Student: A tryptophan on one of the target's helices sits among leucines at the site we are looking at. The target is a DUF2017 domain-containing protein from Amycolatopsis, or possibly one domain of it: MTAETDGNPFDGGVSWDRRGEHWVGVFHPGYLSLFREHVGTVRALIRRRLDQHAAGLPDPEPDPRVAAILRLRGSAGLSELELLFPVVNRLAEVEAAVPDSGGVVELRGWEDRYRWGSAALDVCIALTEWVQCWSRGEEVDGARCPDPAALVLLSRLGEWLNEHVVVPLRPLVDPAPDR

The starting design is a 65-residue minibinder: MSPMMEFPMPIMRLLLQLLKDVPPSPKRDELIRQIEEQISAAKKDEADSSEVVDLIMETMEFLSS

This is the structural model for those sequences.
């Protein structure tokens, strides 16, 4: 046993070059596509919540994954809409920026790193909440956990995302003056 | 597609790409066939979630061997 993710069935690492202003991440193209798809899932989930608000009939409680993101991003002076619009916009931008082929991601400054790290963190939080809800026997979007192995898969996917994307790109709360 | 399939569908697509890098074998070819069948079934809301999860686990075990 070597690393915390040792034995993780999602074993495709990401090679990050973080020297200078351009950070470069090299993914297996399949793993990058997997990341893009989950970014899209969370974007769609948040878009659905925003559409409910636009129609004037939001559900009393958001999807638990949206709620978990709101708890992460929450500030005393901000409405749910003020919190969710930046989140959905970043997710959409990252989803659109994933290259169609090649597996190479170029992050060309602090704003790109923040955008990608924030999007990855939001996906990781959504996956974690999904695991927690299913572990408690609760439904997520109308579905209960179908099999104990599903919990393992979701948990391992979240661990992969955290280790290989979130941690290397961990966004700072505020940029340092001399970055 | 069922919300239940949102998490395993991207995983199945990943597995197909990973299997492409494995030398051809009867086991590899059978896993590819089964995954393609489950993806097709999921798009029609006909996939069994437990069966999909089992196939994913079997494929990951094969790739690790």
């Amino acid at each position: 046993m070597t690393a915390e993710t040792d034995g993780n069935p999602f074993d495709g690492g990401v090679s990050w070059d973080r020297r200078g202003e351009h950070w470069v991440g090299v993914f297996h193209p399949g793993y990058l596509s997997l990341f893009r798809e989950h970014v899209g899932t969370v974007r769609a989930l948040i878009r659905r919540r925003l559409d409910q608000h636009a129609a004037g009939l939001p559900d009393p409680e958001p999807d638990p994954r949206v709620a978990a993101i709101l708890r992460l991003r929450g500030s005393a002076g901000l409405s749910e809409l003020e919190l969710l619009f930046p989140v959905v916009n970043r997710l959409a931008e990252v989803e659109a920026a994933v290259p169609d082929s090649g597996g190479v991601v170029e992050l060309r400054g602090w704003e790109d790193r923040y955008r990608w790290g924030s999007a990855a963190l939001d996906v990781c939080i959504a996956l974690t909440e999904w695991v927690q809800c299913w572990s408690r026997g609760e439904e997520v979007d109308g579905a209960r956990c179908p099999d104990p192995a599903a919990l393992v898969l979701l948990s391992r996917l979240g661990e992969w995302l955290n280790e290989h994307v979130v941690v290397p790109l961990r966004p700072l709360v505020d940029p340092a003056p001399d970055r | 597609m069922s919300p239940m399939m949102e998490f395993p569908m991207p995983i199945m697509r990943l597995l197909l790409q990973l299997l492409k890098d494995v030398p051809p074998s009867p086991k590899r070819d059978e896993l590819i066939r089964q995954i393609e069948e489950q993806i097709s079934a999921a798009k029609k809301d006909e996939a069994d979630s437990s069966e999909v999860v089992d196939l994913i686990m079997e494929t990951m075990e094969f790739l690790s061997s």

How do they meet?

Tutor: That tryptophan, the target's Trp130, lies against Phe7 on the binder's first helix. The same helix runs past target Phe10, Tyr31 and Glu37, while the binder's third helix covers the stretch from target Pro146 to Leu153. Believable as they may be, all the structures and binding effects here are computed, not measured.

Student: What does Q17S do?

Tutor: Binder Gln17, on the first helix, hydrogen-bonds to the backbone of target Gly30. Serine is predicted to improve binding, so this variant becomes the incumbent, the design that further changes build on. Ser17 only grazes target His28 and Gly30, and binder Met4 leaves target Trp134. These contacts do not explain the gain, but they suggest the glutamine's bond is dispensable.

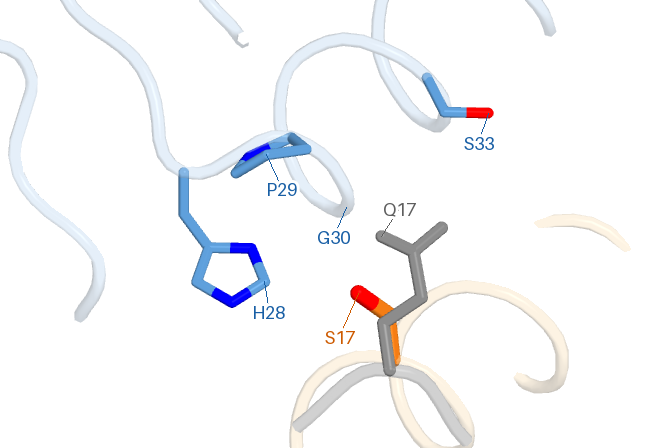
Q17S beside target His28 and Gly30, with the old side chain gray, the new one orange and target residues blue. Throughout, dashed lines are the polar contacts of just the one model drawn; only those that persist from model to model count as bonds in the text.

Student: And next door, L18S?

Tutor: Binder Leu18 rests against target His28 and Tyr31. Predicted affinity decreases sharply, and leucine stays. The variant cannot be placed on the target with confidence. A small hydroxyl side chain probably cannot cover those rings as leucine does.

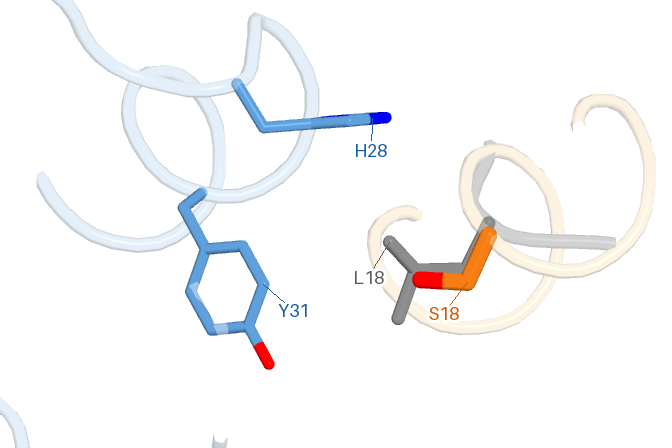
L18S overlaid on the earlier design's pose, with target His28 and Tyr31.

Student: What about M4F/E6L/L18V?

Tutor: All lie on the first helix. Met4 touches target Ala143 and Pro146, Glu6 sits near the similarly charged target Asp141, and Leu18 covers target His28 and Tyr31. Predicted affinity is far lower, so the incumbent stands. No reliable pose emerges. Valine may be too short at position 18, or phenylalanine too bulky at 4, but the effects cannot be separated.

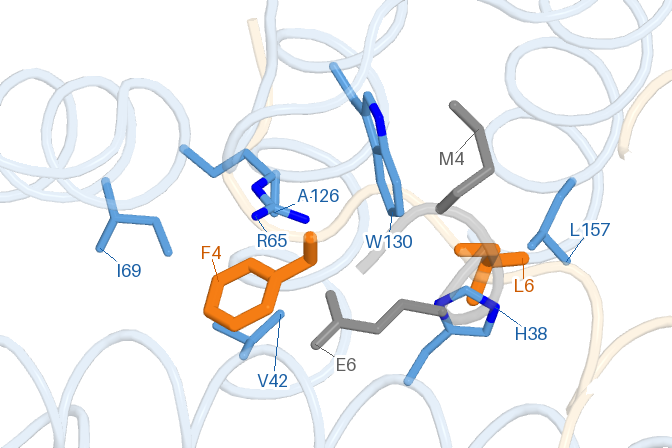
M4F and E6L overlaid on the earlier design's pose, with target residues including His38, Trp130 and Leu157.

Student: How does M9A/P10S/D54K fare?

Tutor: On the first helix, Met9 has no lasting target contact and Pro10 leans on target Glu37. On the third, Asp54 lies near target Asp147. Predicted affinity increases, and all three changes carry forward. Ser10 hydrogen-bonds to target His38, while Ala9 and Lys54 have no regular partner. Binder Leu14 gains target Leu34 and Ser17 bonds to the target Gly30 backbone, though Phe7 loses target Trp134 and Ala150. The new bonds, a helix relieved of a proline and reduced charge repulsion could each contribute.

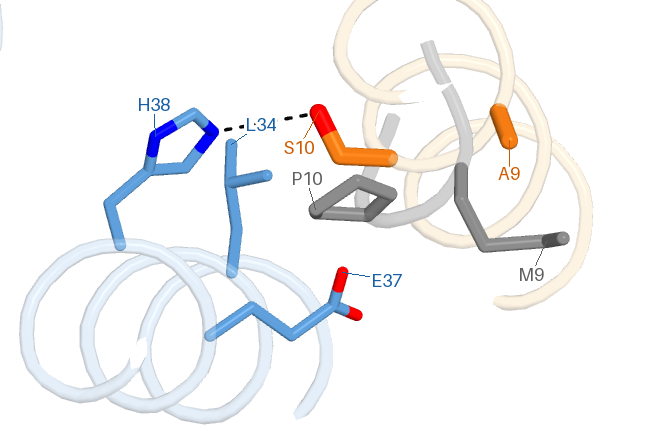
P10S and M9A, with target Leu34, Glu37 and His38.

Student: What happens with L14S?

Tutor: Binder Leu14, midway along the first helix, nestles among target Phe10, Gly30, Tyr31 and Leu34. The change is predicted to impair binding severely and is dropped. The binder's placement becomes uncertain, likely because serine leaves a mostly hydrophobic hollow unfilled.

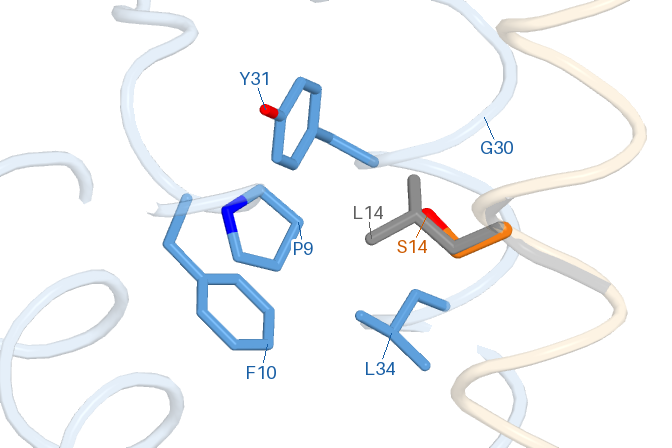
L14S overlaid on the earlier design's pose, with target Phe10, Gly30, Tyr31 and Leu34.

Student: And M4I/L14F/E61F?

Tutor: Binder Met4 now touches target Pro146, Leu14 occupies that hollow, and Glu61 on the third helix has no consistent partner. Predicted affinity is lower, and the incumbent remains. Ile4 and Phe14 meet the same target residues as their predecessors, and Phe61 picks up nothing lasting. The contacts leave the loss unexplained, although a rigid ring may fit the hollow less well.

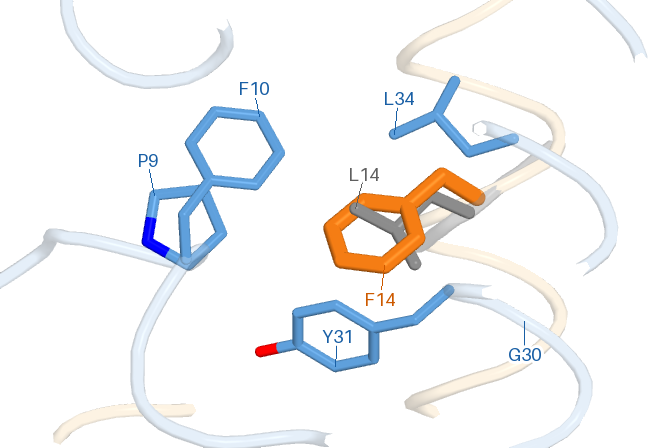
L14F among target Phe10, Gly30, Tyr31 and Leu34.

Student: What does S10V bring?

Tutor: Binder Ser10 holds the hydrogen bond to target His38. With valine, predicted affinity decreases greatly, so serine is kept. There is no trustworthy pose to inspect, but valine lacks the hydroxyl for that bond, and its branched, nonpolar side chain may crowd a polar spot.

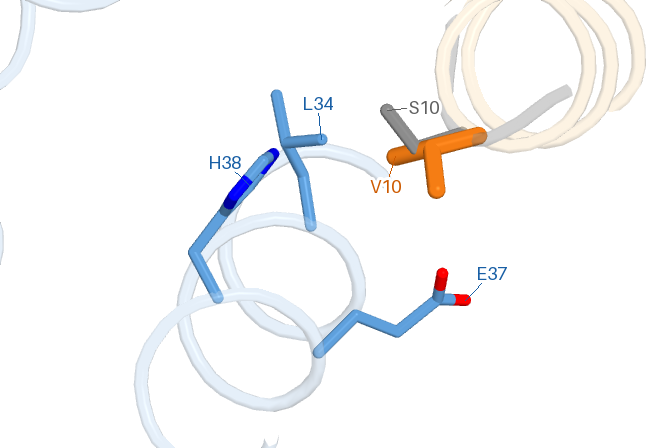
S10V with target Leu34, Glu37 and His38.

Student: How about D21H?

Tutor: Binder Asp21, toward the end of the first helix, hydrogen-bonds to target His28. Histidine is predicted to impair binding heavily, and aspartate stays. His21 still bonds to His28 and also lies against it, so lost contact is not the explanation. Perhaps a negatively charged carboxylate is the better partner for that imidazole ring.

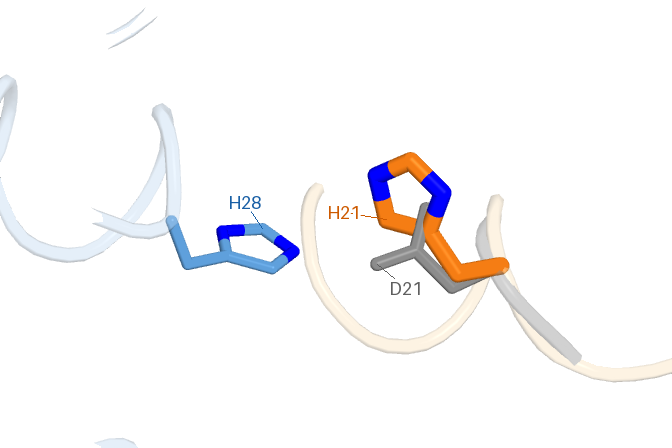
D21H beside target His28.

Student: What follows from S17H?

Tutor: In the incumbent, Ser17 bonds to the backbone of target Gly30. Predicted affinity is essentially unchanged, and serine is retained. His17 rests on Gly30 in place of bonding to it. Since glutamine makes such a bond yet does worse than serine, the bond itself seems not to decide much here.

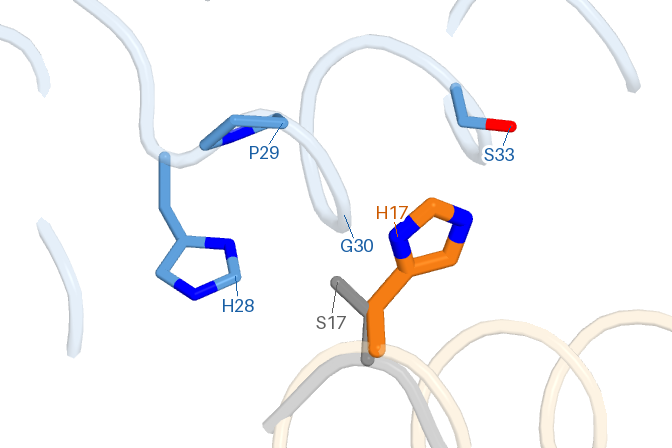
S17H with target His28, Pro29, Gly30 and Ser33.

Student: And P8L?

Tutor: Binder Pro8, in the first helix, only brushes target Pro146. Predicted affinity is higher with leucine, making this the incumbent. Leu8 has no persistent target contact, but binder Pro3 now meets target Trp130 and Asp141, and Met4 regains target Trp134, while Leu14 loses target Leu34. The benefit is probably indirect. Proline lacks the backbone amide hydrogen used in helical bonding, so replacing it may let the start of the helix settle against the target.

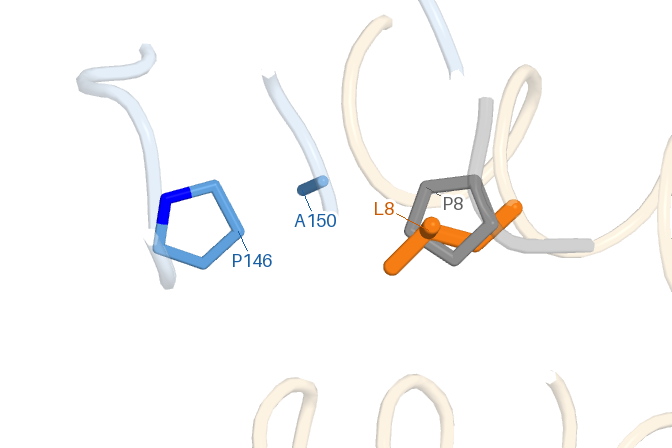
P8L with target Pro146 and Ala150.

Student: What comes of P3I/I11P/V53I?

Tutor: Binder Pro3 lies on target Trp130 and Asp141, Ile11 on target Phe10, and Val53, from the third helix, on target Asp147. The combination is predicted to impair binding greatly and is set aside. Ile3 and Ile53 keep those partners, but Pro11 hardly reaches Phe10, the binder shifts, and its Met57 leaves target Leu153. A proline distorting the main contact helix is a plausible cause, though it is not tested alone.

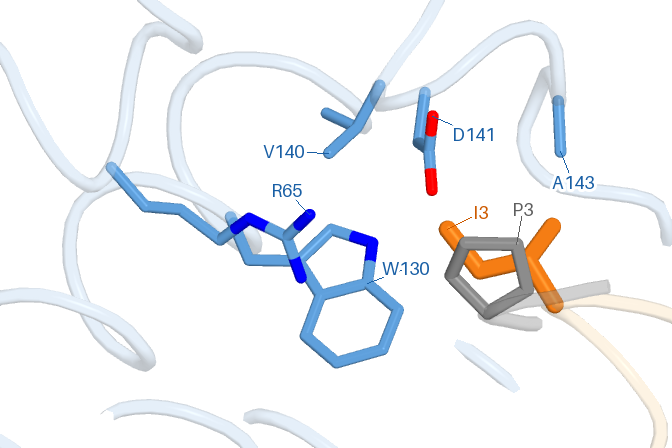
P3I with target residues including Trp130, Asp141 and Ala143.

Student: What does L14V do?

Tutor: Binder Leu14 currently contacts target Phe10, Gly30 and Tyr31. Predicted affinity is much lower, so leucine remains. As with serine, no dependable pose results. Being hydrophobic is apparently not enough: valine is shorter and branches next to the backbone, which gives it less reach and suits a helix less well.

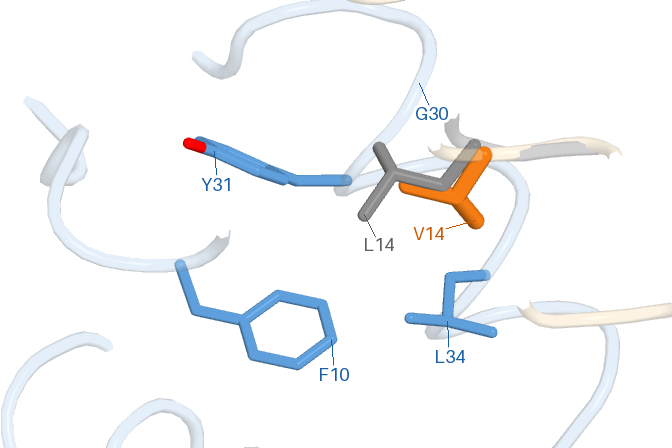
L14V with target Phe10, Gly30, Tyr31 and Leu34.

Student: And F7E/S64Y/S65F?

Tutor: Binder Phe7 sits among target Trp130, Leu153, Leu154 and Leu157. Ser64, ending the third helix, and Ser65 beyond it have no stable target contacts. Predicted affinity decreases steeply, and none of the changes is kept. Glu7 bonds to target His38 and still touches Trp130 and Leu154, but loses Leu153 and Leu157, while binder Ser10 switches its bond from His38 to target Glu37. Tyr64 skims target Pro9, Asp11 and Tyr31, and Phe65 finds no partner. Putting a charge in a hydrophobic pocket is the likeliest cost, though the other changes may share in it.

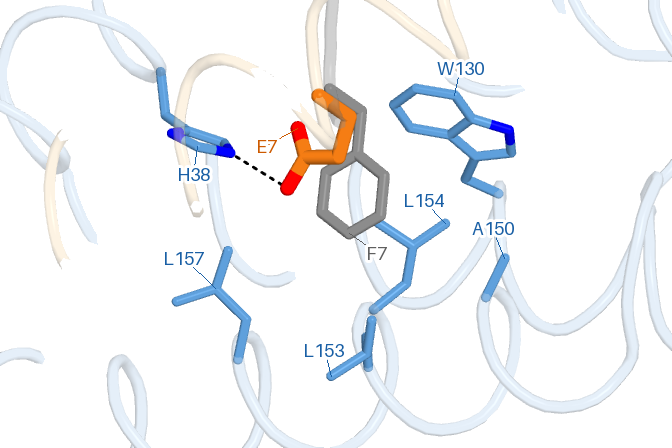
F7E with target His38, Trp130, Leu153, Leu154 and Leu157.

Student: What about F7I on its own?

Tutor: It replaces the same ring between target Trp130 and the leucines. The change is predicted to impair binding strongly, so Phe7 stays. Ile7 touches target His38, Trp130 and Leu154 but, like glutamate, misses Leu153 and Leu157. This suggests that spanning the pocket takes the breadth of an aromatic ring.

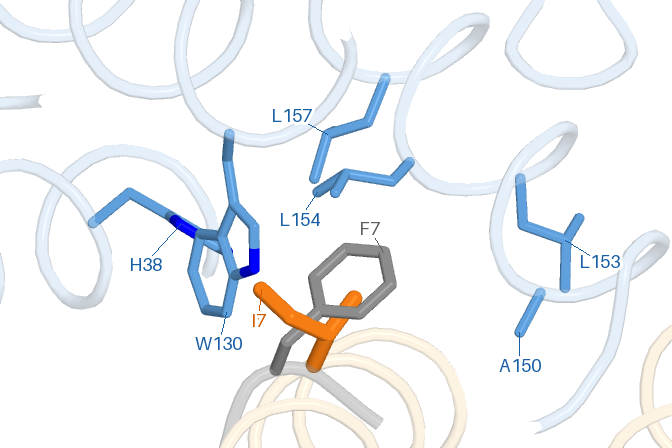
F7I with target His38, Trp130, Leu153, Leu154 and Leu157.

Student: How does I11V turn out?

Tutor: Binder Ile11 presses on target Phe10. Predicted affinity decreases, and the incumbent holds. Val11 makes only glancing contact with that ring, and binder Leu18 loses target Tyr31. Removing a single carbon seems enough to loosen the packing along this face of the helix.

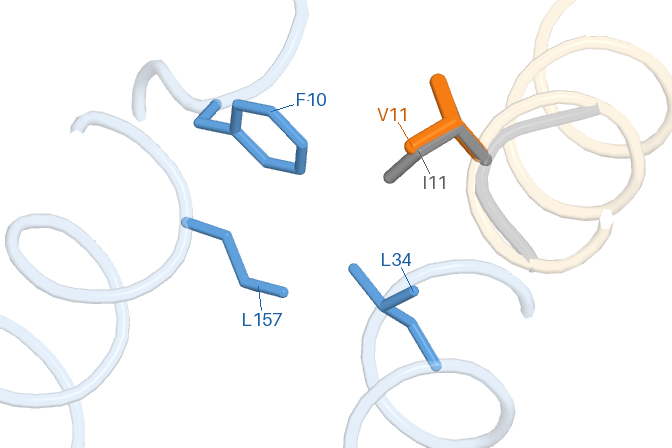
I11V with target Phe10, Leu34 and Leu157.

Student: And L18M?

Tutor: Binder Leu18 still lies across target His28 and Tyr31. Predicted affinity is far lower with methionine, which is not adopted. Met18 merely grazes Tyr31, and on the third helix Met57 loses target Leu153 and Met60 loses target Phe10. A flexible, unbranched chain probably braces this end of the interface less well than leucine's forked tip.

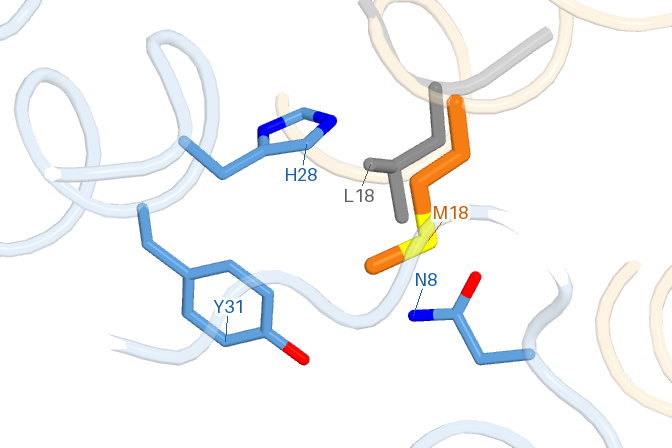
L18M with target Asn8, His28 and Tyr31.

Student: Which design is best overall?

Tutor: The one carrying P8L/M9A/P10S/Q17S/D54K. Its predicted affinity is far higher than the starting design's, and its interface is modelled with confidence. Its sequence is: MSPMMEFLASIMRLLLSLLKDVPPSPKRDELIRQIEEQISAAKKDEADSSEVVKLIMETMEFLSS

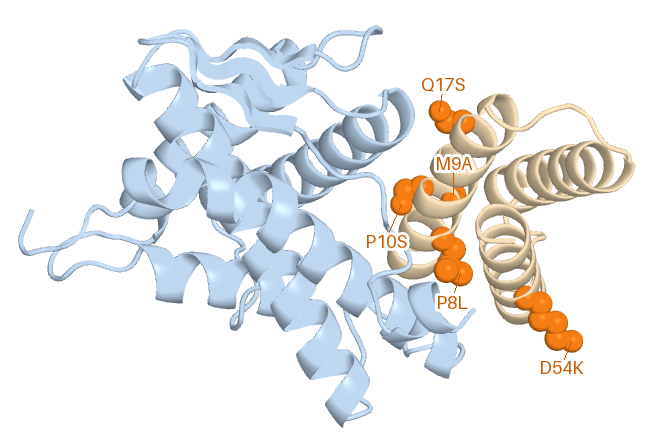
The final complex, with the target pale blue, the binder pale orange and side chains that differ from the start as orange spheres.

Student: So what does this target want from a binder?

Tutor: The predictions favor a closely fitted hydrophobic stripe on the first helix. That means an aromatic Phe7 between target Trp130 and the leucines, Ile11 reaching target Phe10, Leu14 against target Phe10 and Tyr31, and Leu18 across target His28 and Tyr31. Beside the stripe, they favor small polar partners for the target's histidines: Ser10 for His38 and Asp21 for His28. Position 17 accepts serine or histidine, and position 8 does better with leucine than proline.

Binder Arg13 adds a salt bridge to target Glu37, and Ile56, Met57 and Met60 cover target Leu153, though no variant changes those positions. The predictions argue against shortening the stripe's side chains, making them polar or treating hydrophobic residues as interchangeable. More tentatively, they also disfavor prolines within the contact helix and an acidic residue facing target Asp147.